# A helical minibinder against an archaeal 4Fe-4S dicluster protein

The starting design is a 64-residue minibinder that lays one helix along its target and adds support from a short loop and a second helix. The target is a 4Fe-4S dicluster domain-containing protein from a Candidatus Bathyarchaeota archaeon. Every structure and outcome here is computed, and none rests on a binding experiment.

Target sequence: MKKFKFVYCDPFKCVGCGICEYACSLKHENALSAATSRIRTVRIYPHRNVAITCVLCEDPPCVKACPRDALEQNEEGVITVKEEKCVGCGLCVESCDFGAITLHPKGRIPIVCDLCDGSLLCVEVCPEDALDLTTKDIQAQLKRVKAAKSLTGAINP

Starting binder sequence: GEHERMREVYKRSSKRLIMLILRYKFKEKEQKRRAFFNIYLKYKKYGASEEELREAMRLYRRLQ

Modelled complex:
């Protein structure tokens, strides 16, 4: 069984500062914008914080949900988007249990963590070293995301 | 207290992001300038000393 590495956030270290979002948007958008970030910090009352991004599922529901076959999973587990096939319907967004894939505000093309070709700028900038590339415990991360959704509403707007 | 700890965390994260911005290859100098000053102001807001701010500015000017 092939397990893909993903950017894991330790909620006991994360302080919810959001700097990882700026690092991500810098890499992908050449600008500092949380709105186009592919990693998102969630502040969960009382005082729990976690940064959520794609966990590179073995059987990604976002790929299965696309009626246009615009999404594919590559050999590293990264979800890639064929923009010419995408119609901006958002079914991939609705299918993700983690809120990790969203539509770009300009043009409604899906954006999702692609591991930055190994750069991992979000990991580099974290002041608490809460982020790491690992295969560690996807089930614990899923439980945290589900708890966040039940207490604070949706992780995505 | 917790507020003081959070300020120190935000200061460190701002410094780390400044260092990333300085080495990142922007397509245009104006993009780099806007990114640097956006985070420089946060760095100052979260308690960077005058010496720390001068060092950040020195590196920015040197690495244009």

Along helix 1, binder M6, V9, Y10 and S13 cover target V15, C17, I19 and P127. Binder L17, L20 and Y24 continue this stripe across target I19, Y22, A23, L26, K27, L121 and V125. Beside it, binder R12, R16 and R23 form salt bridges with target E128, D129 and E124, respectively. In the loop, binder F26 rests on target L26, while helix 2 reaches target N30 and L32.

All changes are made in the binder. Each mutant is built from and compared with the reference, meaning the best design so far.

## Helix 2 and the edge near target E124

K42H is disfavored by the calculation. The lysine in helix 2 only grazes target Y22, yet with histidine the binder can no longer be placed reliably. So faint a contact does not explain the result, and K42 stays.

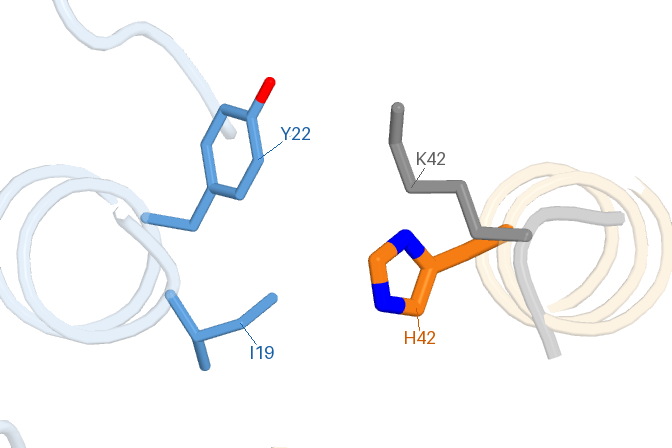
K42H near target I19 and Y22, with the mutant laid onto the earlier pose, the old side chain in gray, the new one in orange and target residues in blue. These views use one predicted model apiece and draw its polar contacts as dashes; the text follows the consensus of the predictions, so the two can differ.

With N38I, the modelled interface is about as good as before. The helix 2 asparagine merely brushes target L32, whereas isoleucine settles against it, a natural pairing of aliphatic side chains. Elsewhere, binder V9 loses target P127. With no net gain, the change is not kept.

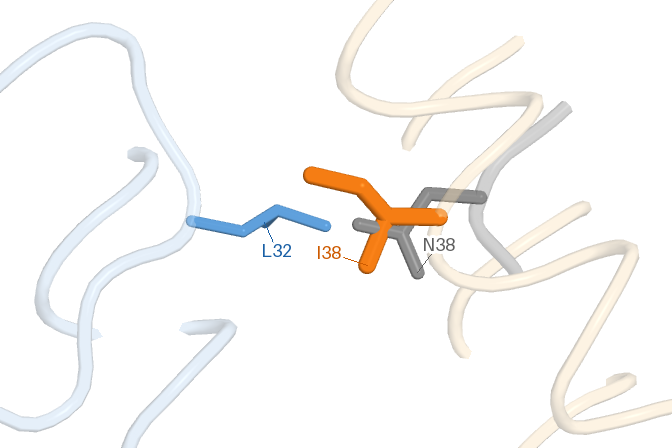
N38I beside target L32.

R23E is predicted to diminish binding. The arginine, late in helix 1, forms a salt bridge with target E124, and the glutamate mutant has no dependable pose. A likely reason is that the change both removes the bridge and brings two negative charges together.

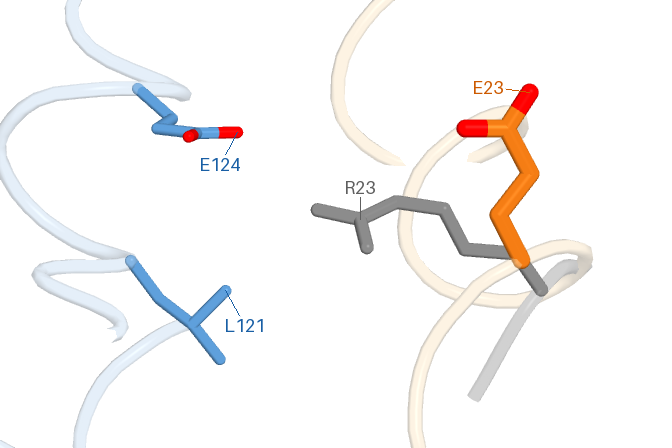
R23E with target L121 and E124.

When R23I is combined with F26L, the modelled interface deteriorates. Binder R23 had paired with target E124 and binder F26 had leaned on target L26, but the mutant's placement is too uncertain to read new contacts. Isoleucine cannot form a salt bridge and leucine offers less surface than a ring, so either could contribute. The starting design remains the reference.

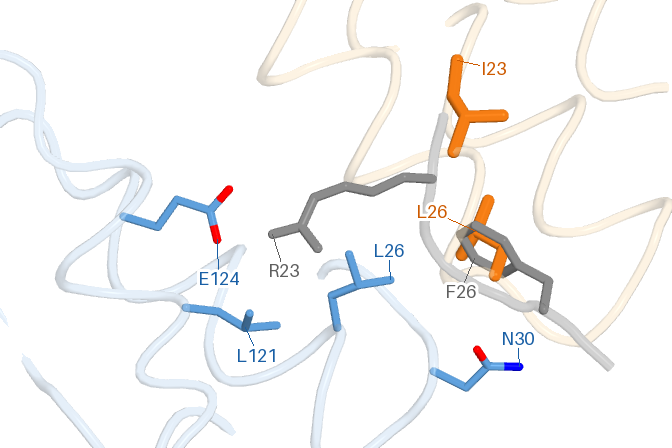
F26L and R23I laid onto the earlier pose, near target L26, N30, L121 and E124.

## The binding face of helix 1

Y24F together with N38E is strongly favored by the calculation. At the end of helix 1, binder Y24 lies against target L26 and K27 and hydrogen-bonds to their backbone. Phenylalanine gives up that bonding, keeps both nonpolar contacts and also reaches target L121. In helix 2, E38 lightly touches target Y22 as well as L32, while binder V9 loses target P127.

A ring without a hydroxyl may nestle more easily among the leucines, but the two changes are not tested separately here. Both enter the new reference.

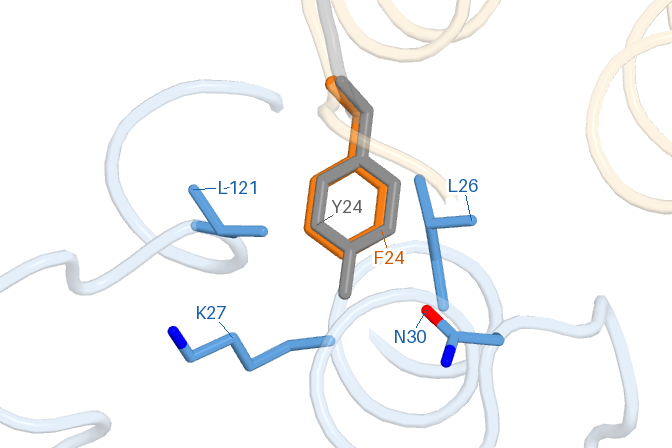
Y24F among target L26, K27, N30 and L121.

The pair L17F and R23D is predicted to diminish binding sharply. Binder L17 sits mid-helix against target I19, Y22 and V125, and R23 bridges to target E124. No convincing arrangement emerges for the mutant. Phenylalanine may crowd a space that suits leucine, and aspartate again sets an acid opposite an acid, though their shares of the loss are unknown.

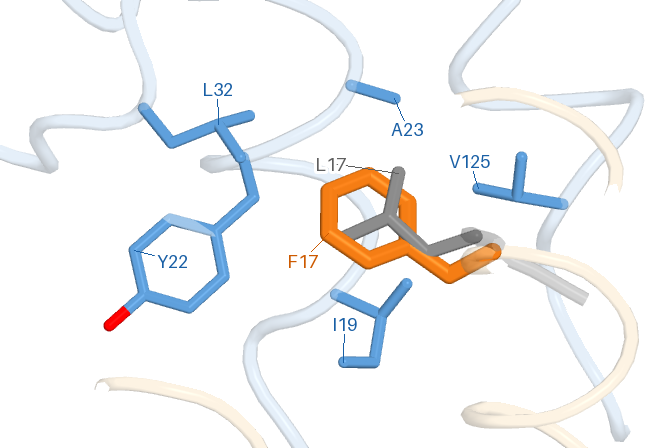
L17F with target I19, Y22, A23, L32 and V125.

V9I with R12E leaves predicted binding essentially unchanged. Isoleucine makes firm contact with target V15 and P127, which valine only skims. Glutamate at binder position 12 loses the arginine's salt bridge to target E128 and its hydrogen bond to the P127 backbone, retaining just a light touch on P127. Binder F24 also gains target N30. Better packing may offset the polar losses, or neither may matter much. The reference stands.

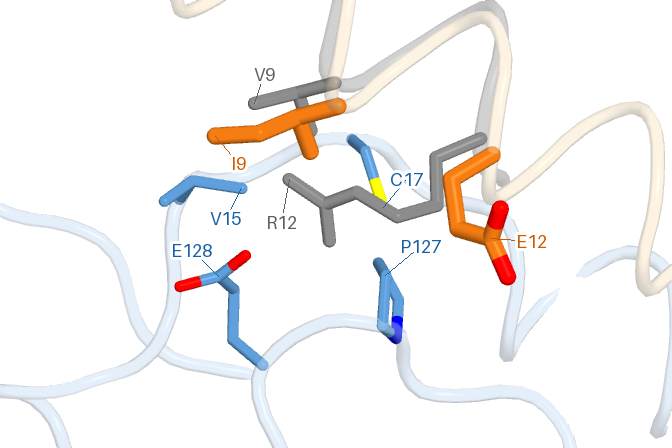
V9I and R12E facing target V15, C17, P127 and E128.

The modelled interface deteriorates with R16Y. Binder R16 stretches across target V125, C126 and P127, donates a hydrogen bond to the C126 backbone and pairs with target D129. Tyrosine keeps only the contact with P127. This site seems to suit a long, flexible chain ending in a positively charged hydrogen-bond donor, which a rigid, neutral ring cannot imitate.

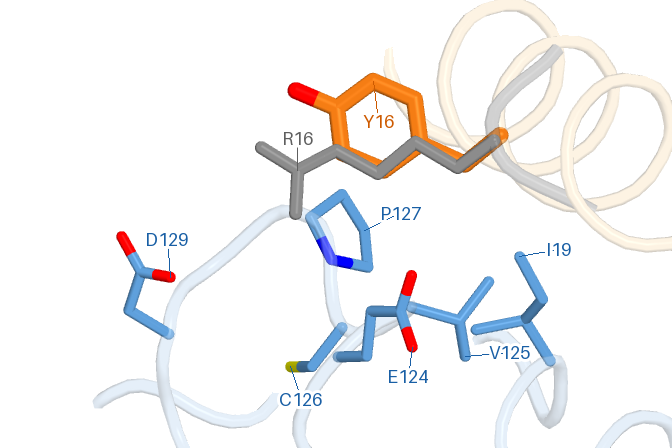
R16Y beside target V125, C126, P127 and D129.

L20W is heavily disfavored by the calculation. The leucine fits among target A23, L26 and L121, and tryptophan leaves the binder without a trustworthy pose. Both residues are hydrophobic, so size is the probable problem: the indole may hold the helix away from the surface.

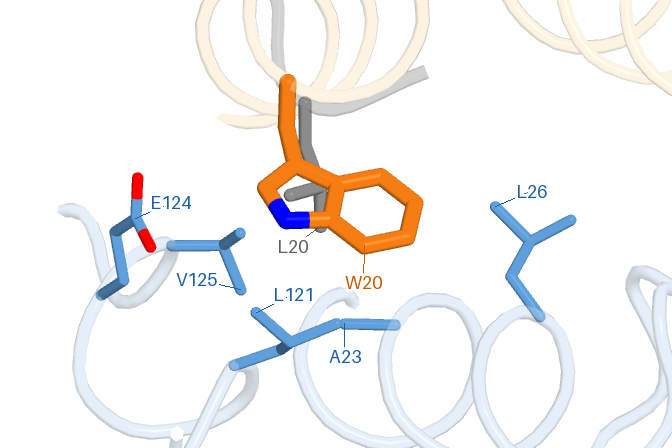
L20W among target A23, L26, L121, E124 and V125.

Combining V9M and R16V is predicted to diminish binding. Methionine turns light contacts at binder position 9 into firmer ones with target V15 and C17. Valine at position 16 meets target I19 and V125 but forfeits the arginine's bonds to C126 and D129. That loss echoes R16Y and is the likelier cause, although V9M is not tested alone. Neither change is kept.

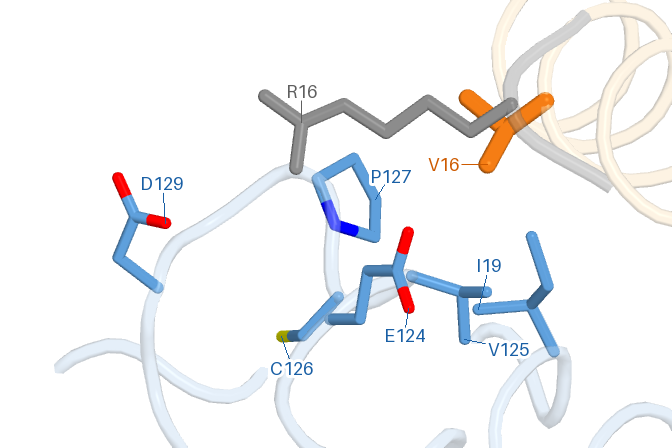
R16V with target I19, V125, C126, P127 and D129.

## The turn between the helices and target L26 to L32

With F24S, the modelled interface deteriorates severely. The phenylalanine covers target L26, K27 and L121, whereas serine manages only a faint contact with target N30. Other contacts rearrange: binder M6 and V9 gain target C17 and binder K42 hydrogen-bonds to target Y22, while binder Y10, S13 and R16 lose target C17, I19 and C126, respectively. Serine is probably too small to cover this nonpolar patch.

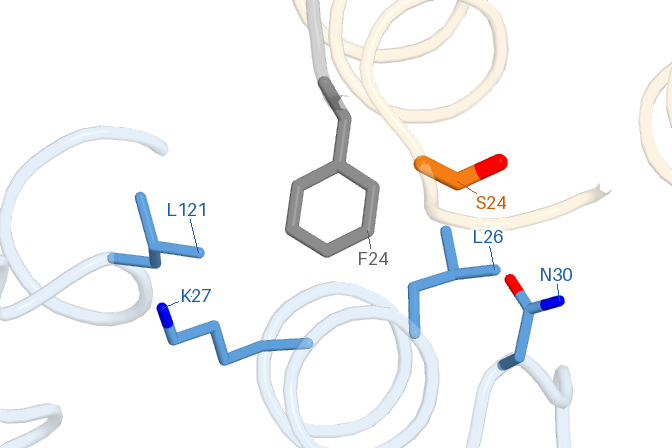
F24S near target L26, K27, N30 and L121.

F24H is predicted to boost binding. Histidine leaves target K27 and L121 but stays against L26, and it hydrogen-bonds to the L26 backbone and to target N30. Binder V9 regains target P127, while binder R16 loses packing against target C126 and P127 and binder L20 loses target A23. The imidazole plausibly succeeds by keeping a flat ring on the leucine while engaging the polar groups next to it. This mutant becomes the reference.

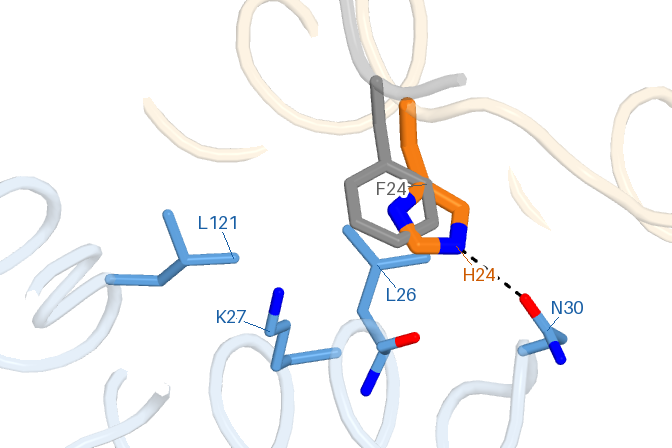
F24H with target L26, K27, N30 and L121.

The calculation strongly disfavors H24F paired with Q31E. Phenylalanine lies against target L26, K27 and N30 without the histidine's hydrogen bonds, and binder L20 gains target A23 and L26. Near the start of helix 2, glutamate brushes target N30 just as glutamine does. Undoing F24H may account for some of the drop, and the new charge finds no partner, but the contacts do not explain so large a loss.

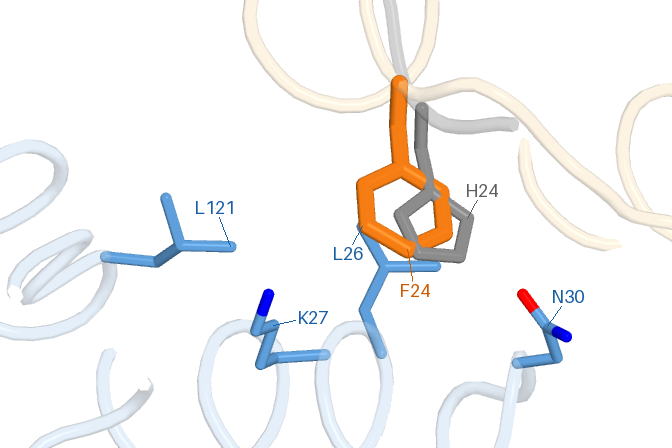
H24F with target L26, K27, N30 and L121.

F26L on its own makes the modelled interface deteriorate. The loop phenylalanine contacts target L26 and N30, and leucine keeps both and adds target L32. Along helix 1, binder V9 trades target P127 for V15 and E128, binder R16 gains a hydrogen bond to the target V125 backbone, and binder S13 loses target I19 and P127. The ring may seat the helix better, an inference that the local contacts alone would not suggest. F26 stays.

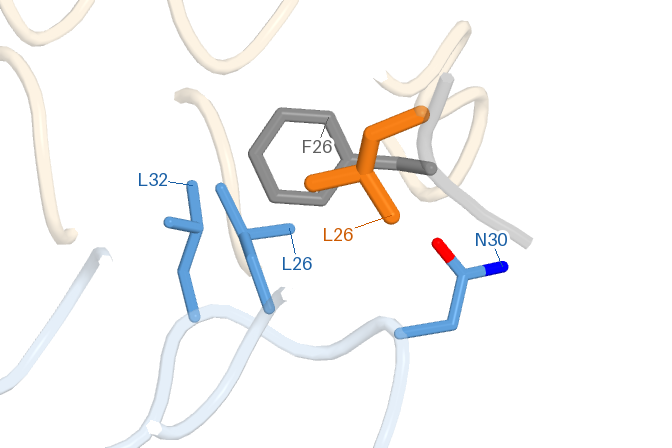
F26L near target L26, N30 and L32, with the old binder laid onto the new pose.

Q31E with K32I is favored by the calculation. Binder E31 exchanges the glutamine's slight contact with target N30 for a hydrogen bond to the backbone of target L32. Binder I32 lightly touches that same leucine, where the lysine had no lasting contact. The pose shifts: binder V9 moves from target P127 to V15 and E128, and binder R16 bonds to the target V125 backbone, while binder Y10 loses target C17 and binder R12 loses its packing against P127.

Q31E also appeared in a disfavored pair, so its value may depend on its neighbors or on the pose. Both changes are carried forward.

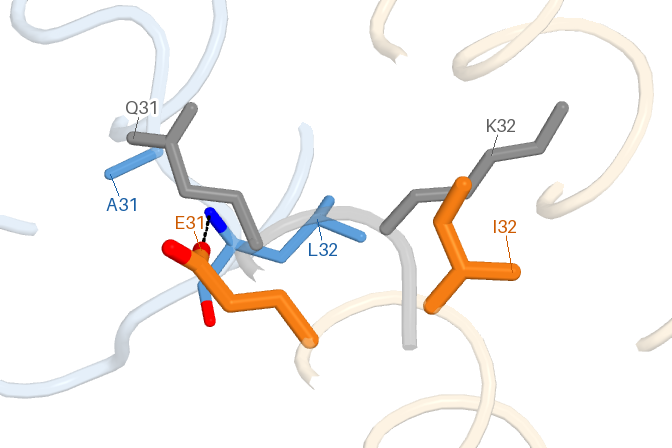
Q31E and K32I beside target A31 and L32, with the old binder laid onto the new pose.

Predicted binding diminishes when H24V is joined by F26M. In the shifted pose, binder H24 simply rests on target L26, as valine does too. Binder F26 spans target L26, N30, A31 and L32, but methionine reaches only the two leucines. Binder L17 gains target I19, while binder R16 loses its bond to target V125 and binder L20 loses target Y22. Removing both rings probably thins the coverage of this corner, though neither change can be singled out.

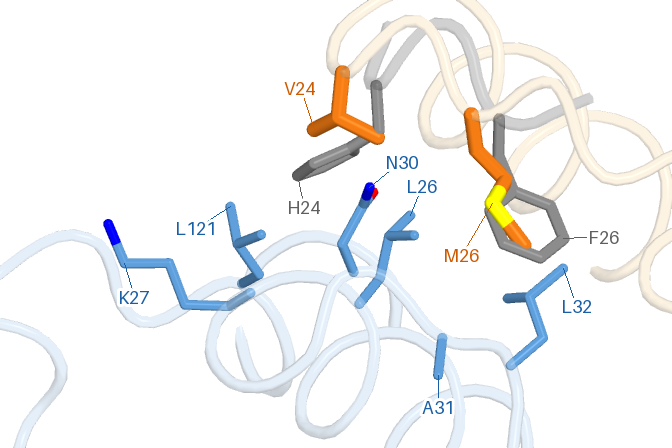
F26M and H24V with target L26, K27, N30, A31, L32 and L121.

With R12K and H24F, the modelled interface improves. Lysine lies against target P127, giving up the arginine's hydrogen bond to that backbone and its salt bridge to target E128. Phenylalanine extends the histidine's contact with target L26 to K27 and L121. Binder R5 gains a hydrogen bond to the target K13 backbone, and binder Y10 and L17 regain target C17 and I19, while binder L20 loses target Y22 and binder K42 leaves target C17.

Histidine had outperformed phenylalanine when it made hydrogen bonds. It lacks them in this reference, which may tip the balance toward the more hydrophobic ring, although R12K could also supply the gain. The pair forms the new reference.

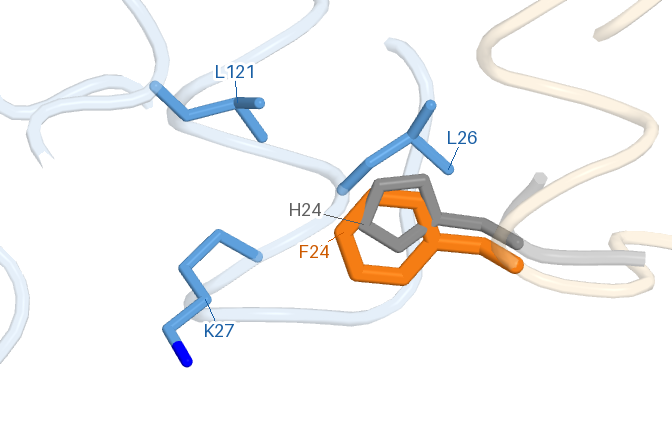
H24F against target L26, K27 and L121.

## Toward the binder's N-terminus

S13V is neither favored nor disfavored by the calculation. Valine fits against target C17, I19 and P127, all of which the helix 1 serine only skims, and binder R34 gains a hydrogen bond to the target L32 backbone. However, binder R5 loses its bond to target K13 and binder V9 loses target V15. The gains and losses may cancel, and S13 is retained.

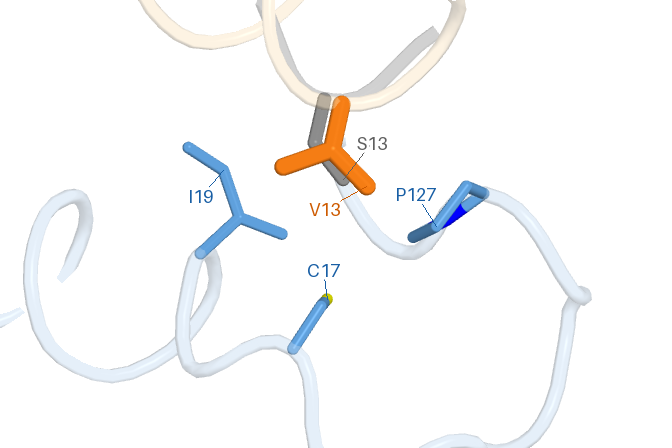
S13V among target C17, I19 and P127.

G1S makes no appreciable difference to predicted binding. Neither glycine nor serine at the binder's tip holds a contact with the target, so little effect is expected, although binder L20 loses target L26 in this model. The reference is unchanged.

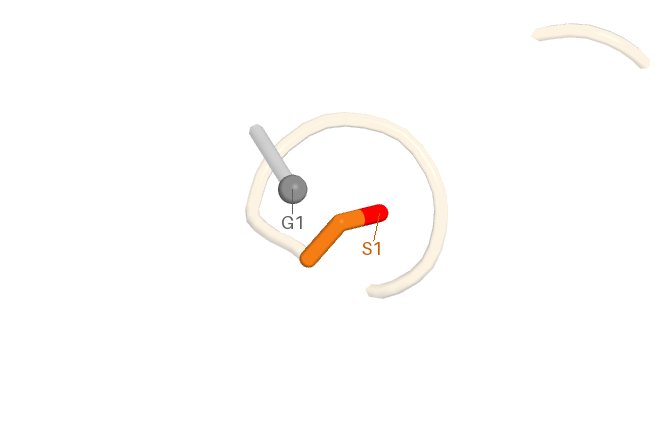
G1S, with no target residue close enough to be drawn.

## What this target wants from a binder

The best design overall is the reference reached with R12K and H24F. Relative to the start it carries R12K, Y24F, Q31E, K32I and N38E. It is strongly favored over the starting design by the calculation, and its interface is predicted with confidence.

Final binder sequence: GEHERMREVYKKSSKRLIMLILRFKFKEKEEIRRAFFEIYLKYKKYGASEEELREAMRLYRRLQ

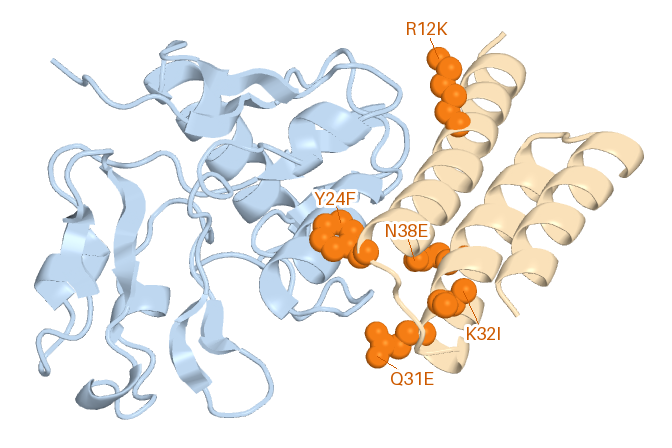
The whole final complex, with the target in pale blue, the binder in pale orange and the side chains that differ from the start as orange spheres.

The predictions favor a hydrophobic stripe of well-matched size on helix 1. Binder L17 and L20 form its center, together covering target I19, A23, L26, L32, L121 and V125. Rings are preferred at the turn. Binder F26 spreads over target L26 and N30 to L32, and position 24 suits phenylalanine against target L26, K27 and L121, or histidine where the pose allows its hydrogen bonds.

Along the edge, the calculation favors arginine at binder position 16, bonding to the backbone of target V125 and C126, and at position 23, pairing with target E124. Helix 2 adds binder E31 on the target L32 backbone and binder E38 on target Y22, although each glutamate arrives with another change. Binder positions 1, 9, 12 and 13 appear more tolerant, and extra nonpolar contact at 13 or 38 brings no predicted gain.

The changes to avoid, by these predictions, are tryptophan at binder position 20, serine at 24, histidine at 42, a smaller nonaromatic residue at 26, and replacements for R16 or R23, particularly an acid facing target E124. Phenylalanine at 17 is also suspect, though it is tested only in a pair.